# A nanobody against a G3E family GTPase

The target is a G3E family GTPase from Gemmiger formicilis, possibly a single domain of the protein.

Target sequence: MFTSWGHETAHKYSHDELESILTTLDSGEYGAVLRAKGIVDGGDTWYEFDMVPGEHEIRTCGPDVTGKVCVIGSQLKEHEVEELFHA

Starting nanobody: QVQLQESGGGLVQPGGSLRLSCAASGSLSEDDILGWYRQAPGKQREQVATIFGVGLTEYADSVKGRFTISRDNAKNTVYLQMNSLKPEDTAVYYCNAGRYDLFRGRSESWGQGTQVTVSS

Predicted complex (target, then binder):
Amino acid sequence: MFTSWGHETAHKYSHDELESILTTLDSGEYGAVLRAKGIVDGGDTWYEFDMVPGEHEIRTCGPDVTGKVCVIGSQLKEHEVEELFHA
Amino acid sequence: QVQLQESGGGLVQPGGSLRLSCAASGSLSEDDILGWYRQAPGKQREQVATIFGVGLTEYADSVKGRFTISRDNAKNTVYLQMNSLKPEDTAVYYCNAGRYDLFRGRSESWGQGTQVTVSS
């Protein structure tokens, strides 16, 4: 059944790291992911990402107080998703 | 915070149909997970159907093919069409809206429930 997982994160993500995380979520390894989105600290800049099955986008954006991520899906392995994001 | 109000329950014969409605007091987001749950006397509340986005749905095995969840975004309303009703479907049916807002965190709202009784 559909659930959501969400977390604040102080981790700094490179573009390559975000690309890898979103690709892994899309693989189905951690459950059937239907949406992932977030605003995170990338070090030199901040990133905004949005993912649906089969596609994702990562854009630069202005800073926020803390990074925030969420994942919506079915049968999510939430602990493993948390570890994937280093949250 | 969203307030939910169910309607449409009642007494129906086996094989009959009912349509439940759940009106929301505020705007529903495409990121909301909306659903119907039910609780029979002496049993735990169980998930019946959920809907996400513009029409992604999941159903409990016991209702697949008989029940259909839908939403009308213009009316901020979620529906449960119940066909081929069985005595085992007798329960209080609850509407639920779950949301994870990146800025406000997780929130969840339940309606008050509406009784569905399937009896000859």

Numbering runs sequentially along each chain and follows no antibody scheme. All structures and binding effects here are computed, not measured.

The nanobody sits across the target's β-strands. Its Ile33, Phe52 and Leu56 cover a hydrophobic patch formed by target Phe2, Leu34 and Ile72, while its Asp31 forms salt bridges with target Arg35 and Lys37. Binder Gln47 and Glu58 meet the target's N-terminus. In CDR3, Tyr100 and Leu102 lie against target Cys70, and Arg106 hydrogen-bonds to target Ser4.

## The hydrophobic patch

The first mutant combines I33L, F52I and L56V. Binder Ile33 touches target Phe2, Thr3 and Ile72; Phe52 touches target Phe2, Leu34, Arg35 and Ile72; and Leu56 touches target Phe2 and Leu34. The computed effect on binding is unfavorable relative to the start. No reliable pose emerges, but since all the replacements are hydrophobic, shape probably matters here.

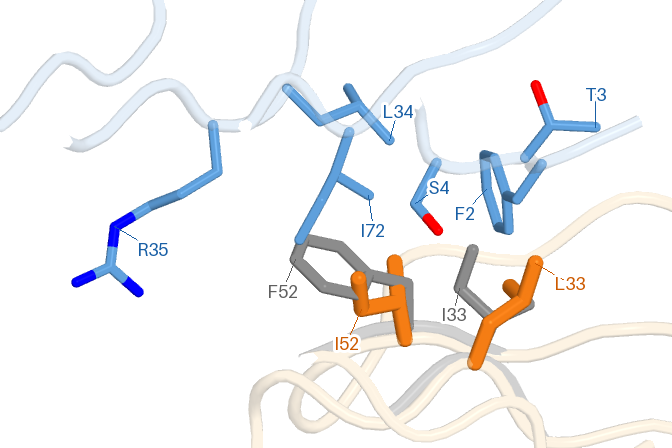
F52I and I33L laid onto the earlier pose near target Phe2, Leu34 and Ile72, with old side chains gray, new ones orange and target residues blue. Dashes in these pictures mark polar contacts in a single prediction; the discussion ignores those that don't recur across predictions.

I33V and F52I alter the same patch contacts, joined by Y59L at a position with no steady hold on the target. With these mutations, the nanobody is predicted to bind more loosely. Its placement is uncertain, though smaller side chains may leave the patch underfilled.

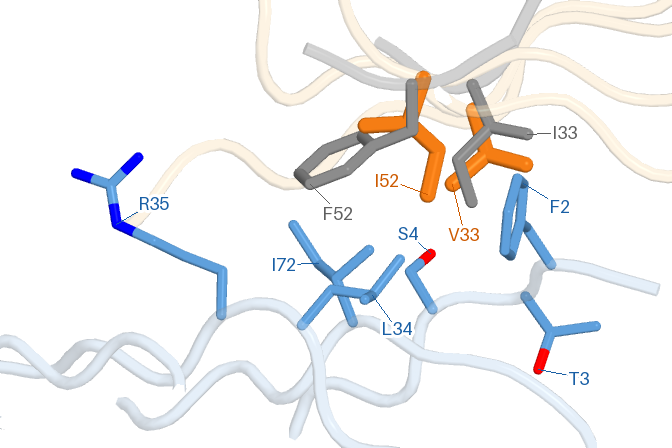
I33V and F52I beside target Phe2, Thr3, Leu34 and Ile72.

## CDR3 and the neighboring patch

Y100H replaces a ring that contacts target Gly6 and Cys70 and hydrogen-bonds to the His7 backbone. L102H replaces a leucine nestled among target Lys37, Gly38, Lys68, Val69 and Cys70. Against the starting design, predicted binding is inferior. There is no dependable pose; polarity in the leucine's niche may be costly, but neither mutation is isolated.

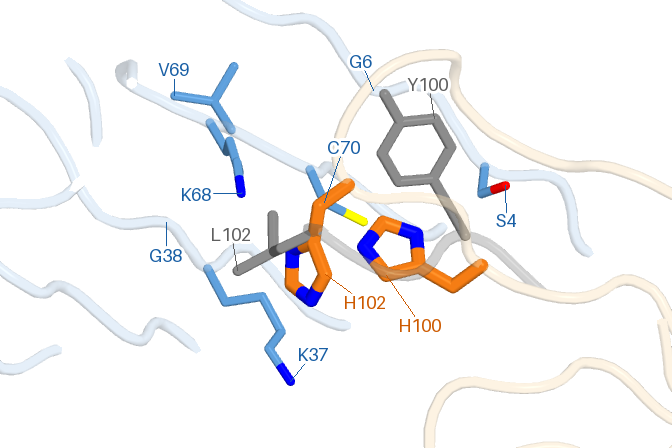
L102H and Y100H near target Gly6, Lys37, Lys68 and Cys70.

F52W enlarges the ring on the hydrophobic patch, and F103E replaces one that grazes target Ile39, Asp64 and Lys68. The pair is predicted to be unfavorable for binding. Without a settled pose, crowding by tryptophan and repulsion from target Asp64 remain guesses.

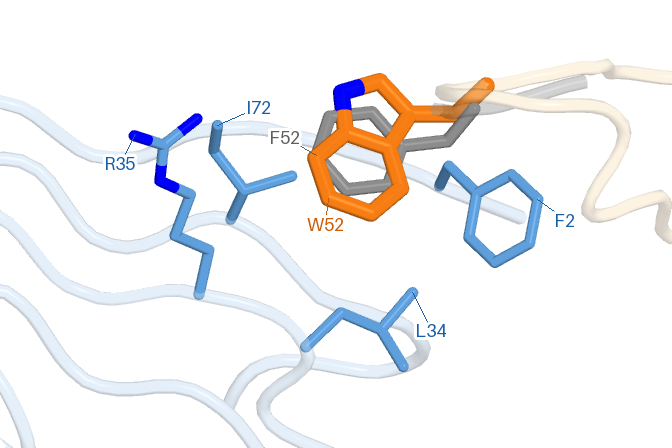
F52W against target Phe2, Leu34, Arg35 and Ile72.

V54R and G98R put arginines at positions lacking steady target contacts, while F103Y adds a hydroxyl to the grazing ring. Predicted binding strength grows, and this becomes the best design so far. Binder Arg98 hydrogen-bonds to the target's Phe2 backbone, and Tyr103 bonds to target Asp64 while resting on Lys68. Binder Arg54 finds no steady partner, and Arg106 loses its bond to the target's Ser4 side chain. The new hydrogen bonds plausibly account for the gain.

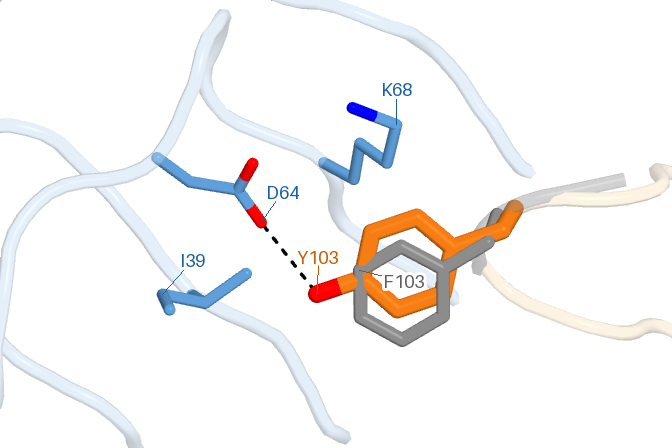
F103Y beside target Ile39, Asp64 and Lys68.

On that design, R98G and Y103T replace the newly bonded residues, and R106Q changes one bonded to the target's Ser4 backbone. The modelled effect on binding is unfavorable. Binder Gln106 keeps that bond, but Gly98 loses contact, Thr103 only brushes target Lys68, and Tyr100 releases target His7. This supports a role for binder Arg98, Tyr103 or both.

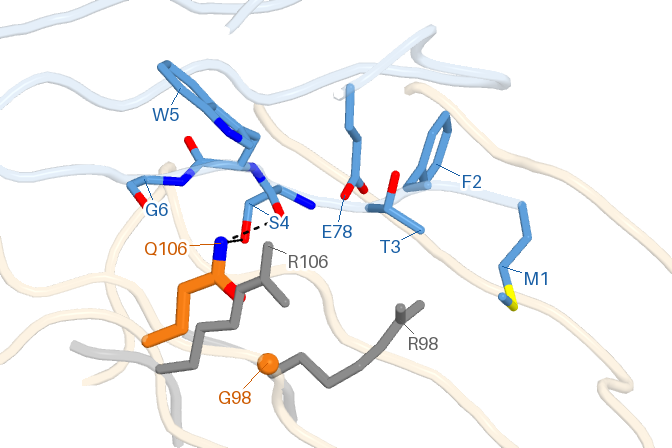
R106Q and R98G near target Phe2, Thr3 and Ser4.

I33M, T50S and F52Y all change residues touching target Phe2, with binder Ile33 and Phe52 also reaching target Ile72. The mutant is predicted to bind about as before and is not carried forward. Each replacement keeps its predecessor's partners, which may explain the tolerance. Elsewhere, contacts form with target Met1 and Ser4, while binder Glu58 and Tyr100 lose bonds to the backbone of target Phe2 and His7, respectively.

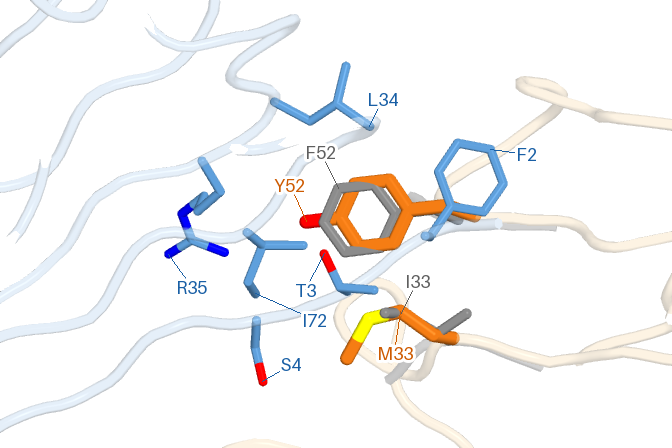
F52Y and I33M around target Phe2, Leu34 and Ile72.

## The strand face from Phe2 to Cys70 of the target

I51V and T57V change residues that skim target Phe2, and Y100K replaces the ring on target Gly6 and Cys70. Against the best design so far, computed binding is far inferior. No trustworthy pose results; a lysine near target Lys37 could be electrostatically costly.

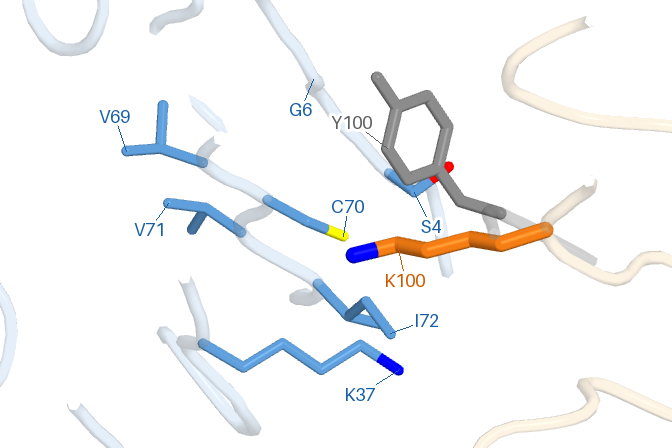
Y100K laid onto the earlier pose near target Gly6, Lys37 and Cys70.

I33V and F52Y change residues on target Phe2 and Ile72, while Y103R removes the tyrosine bonded to target Asp64. The combination is predicted to be strongly unfavorable for binding. Its pose is unresolved. Since F52Y is tolerated in another combination, suspicion leans toward the shorter valine or an arginine beside target Lys68.

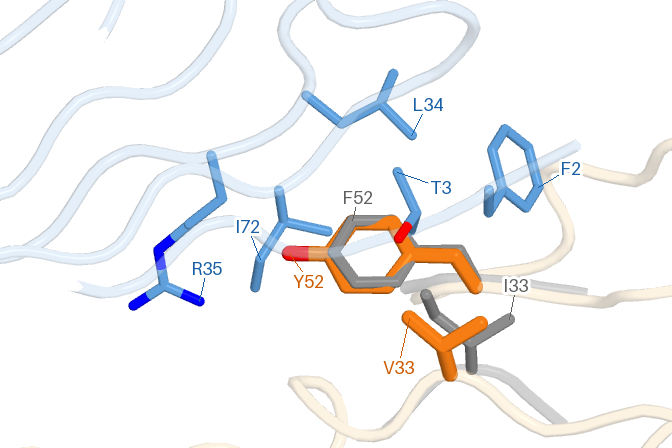
F52Y and I33V beside target Phe2, Thr3, Leu34 and Ile72.

E58W removes a glutamate bonded to target Ser74 and the Met1 and Phe2 backbone, while Y100L and L102E replace the residues on target Cys70. Predicted binding strength shrinks sharply. The mutant has no reliable placement, but lost hydrogen bonds and a partly buried carboxylate are plausible costs.

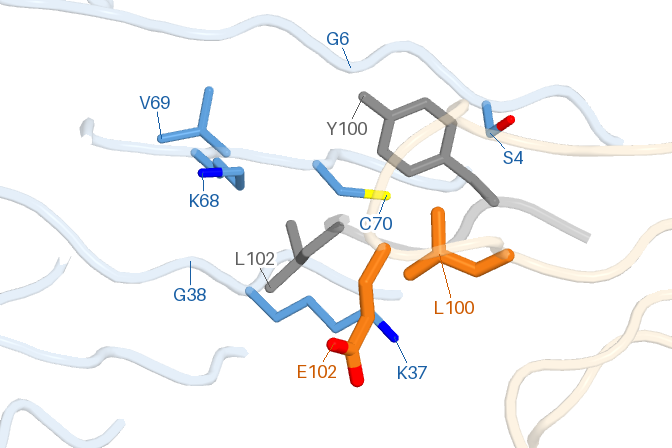
Y100L and L102E laid onto the earlier pose near target Lys37, Val69 and Cys70.

T50A trims a residue on target Phe2, and Y100H changes the ring touching target Gly6, His7 and Cys70. The computed effect on binding is strongly favorable, making this the best design so far. Binder Ala50 still touches target Phe2, while His100 hydrogen-bonds to target Ser4 and lies against Ser4, Trp5 and Cys70. The compact polar ring may suit this strand better, although T50A could contribute. The earlier loss with Y100H may therefore reflect L102H or the different background.

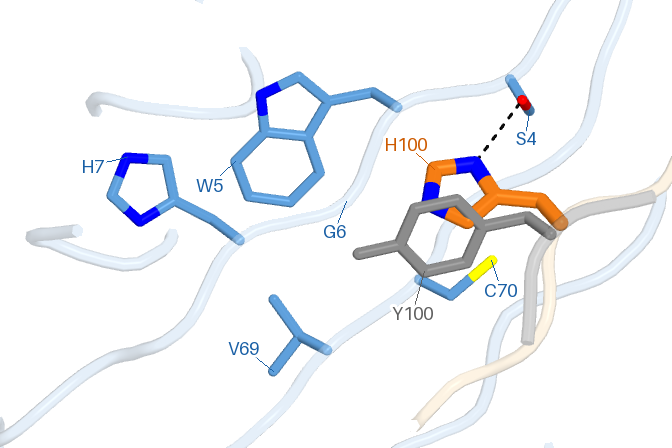
Y100H among target Ser4, Trp5, Gly6 and Cys70.

I33S replaces the isoleucine on target Phe2, Thr3 and Ile72, and T57Q changes a glancing contact with target Phe2. With both in place, the nanobody is expected to bind much more loosely. No pose is well defined, but a small polar serine probably covers the hydrophobic patch poorly.

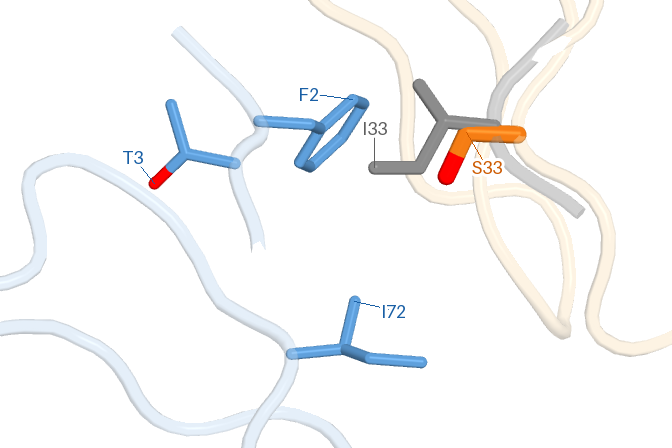
I33S laid onto the earlier pose beside target Phe2, Thr3 and Ile72.

R98M removes the arginine bonded to the target's Phe2 backbone, and L102V shortens the leucine between target Lys37 and Cys70. Modelled binding is far inferior to that of the best design so far. Binder Met98 only grazes target Ser4, and Val102 no longer reaches target Val69 or Cys70. Binder Tyr103 also trades target Asp64 and Lys68 for Ile39, suggesting that the disturbance spreads along CDR3.

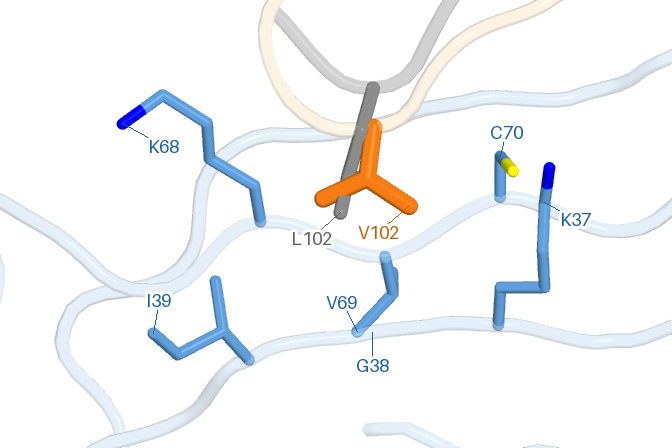
L102V near target Lys37, Gly38, Val69 and Cys70.

## The charged borders and CDR2

D31W removes the aspartate paired with target Arg35 and Lys37, A50Q enlarges a residue on target Phe2, and H100L replaces the ring bonded to target Ser4. Together they are predicted to be strongly unfavorable for binding. Binder Trp31 finds no steady contact, Gln50 stays on target Phe2, and Leu100 meets target Lys37, Cys70 and Ile72. Binder Asp32 picks up target Arg35, apparently too little to offset the lost salt bridges and hydrogen bonds.

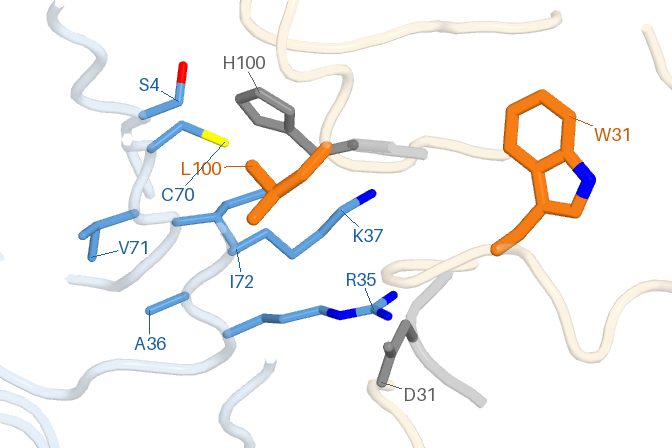
H100L and D31W near target Ser4, Arg35, Lys37 and Cys70, with the old binder laid onto the new pose.

F52Y alters the ring on target Phe2, Leu34 and Ile72, and Y103P removes the one on target Asp64 and Lys68. Expected binding strength falls steeply. The pose is uncertain, but proline cannot supply tyrosine's hydrogen bond and may distort CDR3.

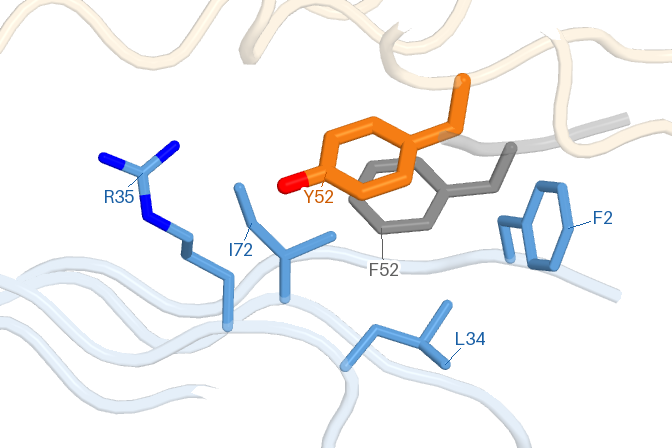
F52Y beside target Phe2, Leu34, Arg35 and Ile72.

D31Y replaces the partner of target Arg35 and Lys37, while R98A and Y103R replace the partners of target Phe2 and Asp64. The computed effect on binding is strongly unfavorable. No convincing pose remains, perhaps because several polar anchors change at once.

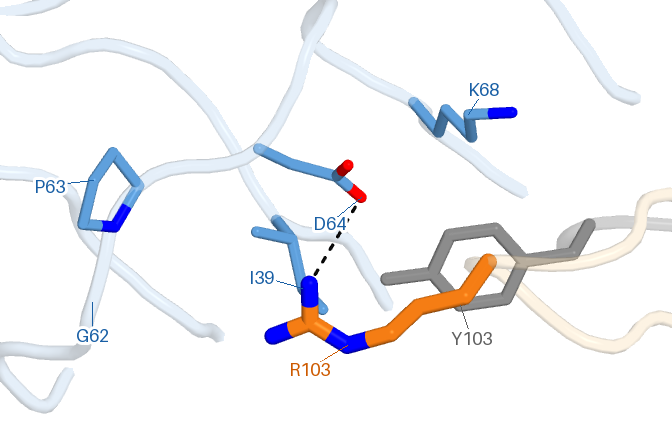
Y103R near target Ile39, Asp64 and Lys68.

F52W enlarges the ring on the hydrophobic patch, and R98L removes the hydrogen-bond donor to target Phe2. The resulting nanobody is predicted to bind much more loosely. Binder Trp52 keeps target Phe2 and Leu34 but loses Ile72, Leu98 rests on target Thr3, and Arg106 releases the target's Ser4 backbone. Poorer fit and lost backbone bonds may both contribute.

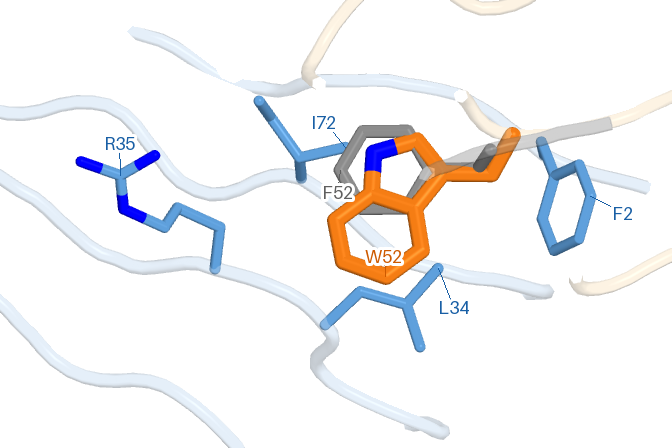
F52W near target Phe2, Leu34 and Ile72.

G53L and R104E change positions without steady target contacts, and L56D replaces a leucine on target Leu34. Against the best design so far, predicted binding is far superior, and all three are kept. Binder Asp56 touches target Phe2 and Leu34, while binder Leu53 and Glu104 have no steady partners. Binder Arg54 now lies against target Arg35 despite their like charges, and Ile33 loses target Thr3 and Ile72. These contacts do not explain the gain; loop shape or overall charge may play a part.

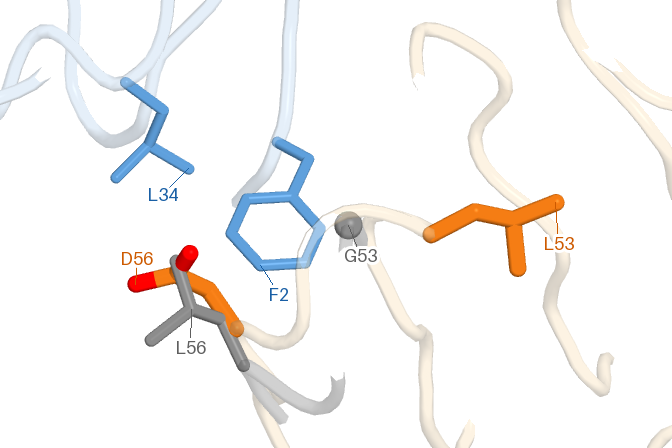
L56D and G53L with target Phe2 and Leu34.

## The whole interface

The best design overall carries T50A, G53L, V54R, L56D, G98R, Y100H, F103Y and R104E. Its interface is modelled with confidence, and its predicted binding is far better than that of the start.

Final sequence: QVQLQESGGGLVQPGGSLRLSCAASGSLSEDDILGWYRQAPGKQREQVAAIFLRGDTEYADSVKGRFTISRDNAKNTVYLQMNSLKPEDTAVYYCNARRHDLYEGRSESWGQGTQVTVSS

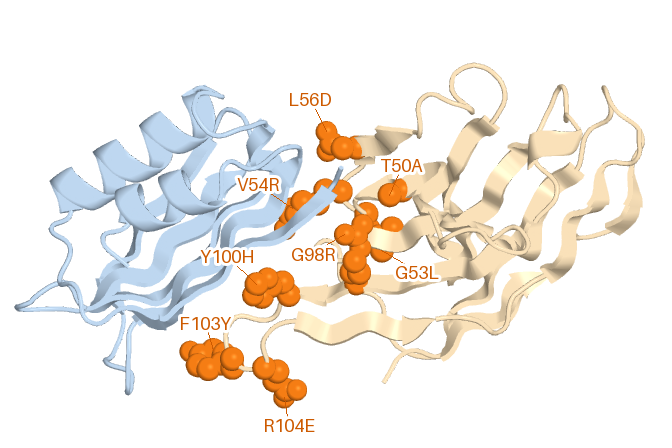
The final complex, with the target pale blue, the binder pale orange and side chains that differ from the start as orange spheres.

The predictions favor a binder that covers the target's Phe2, Leu34 and Ile72 patch with a substantial aliphatic residue at position 33 and phenylalanine at 52, although methionine and tyrosine are tolerated in one combination. They also favor a full-length leucine at 102, reaching target Val69 and Cys70.

Around this core, the favored designs keep specific polar partners: Asp31 for target Arg35 and Lys37, Glu58 and Arg98 for the target's N-terminal backbone, His100 and Arg106 for target Ser4, and Tyr103 for target Asp64. Binder position 50 can be small, and 56 need not be hydrophobic.

The predictions disfavor combinations that shrink binder residue 33, put isoleucine or tryptophan at 52, make 102 shorter or polar, or strip away the polar anchors. Because every mutant carries several mutations, each single-position preference remains an inference.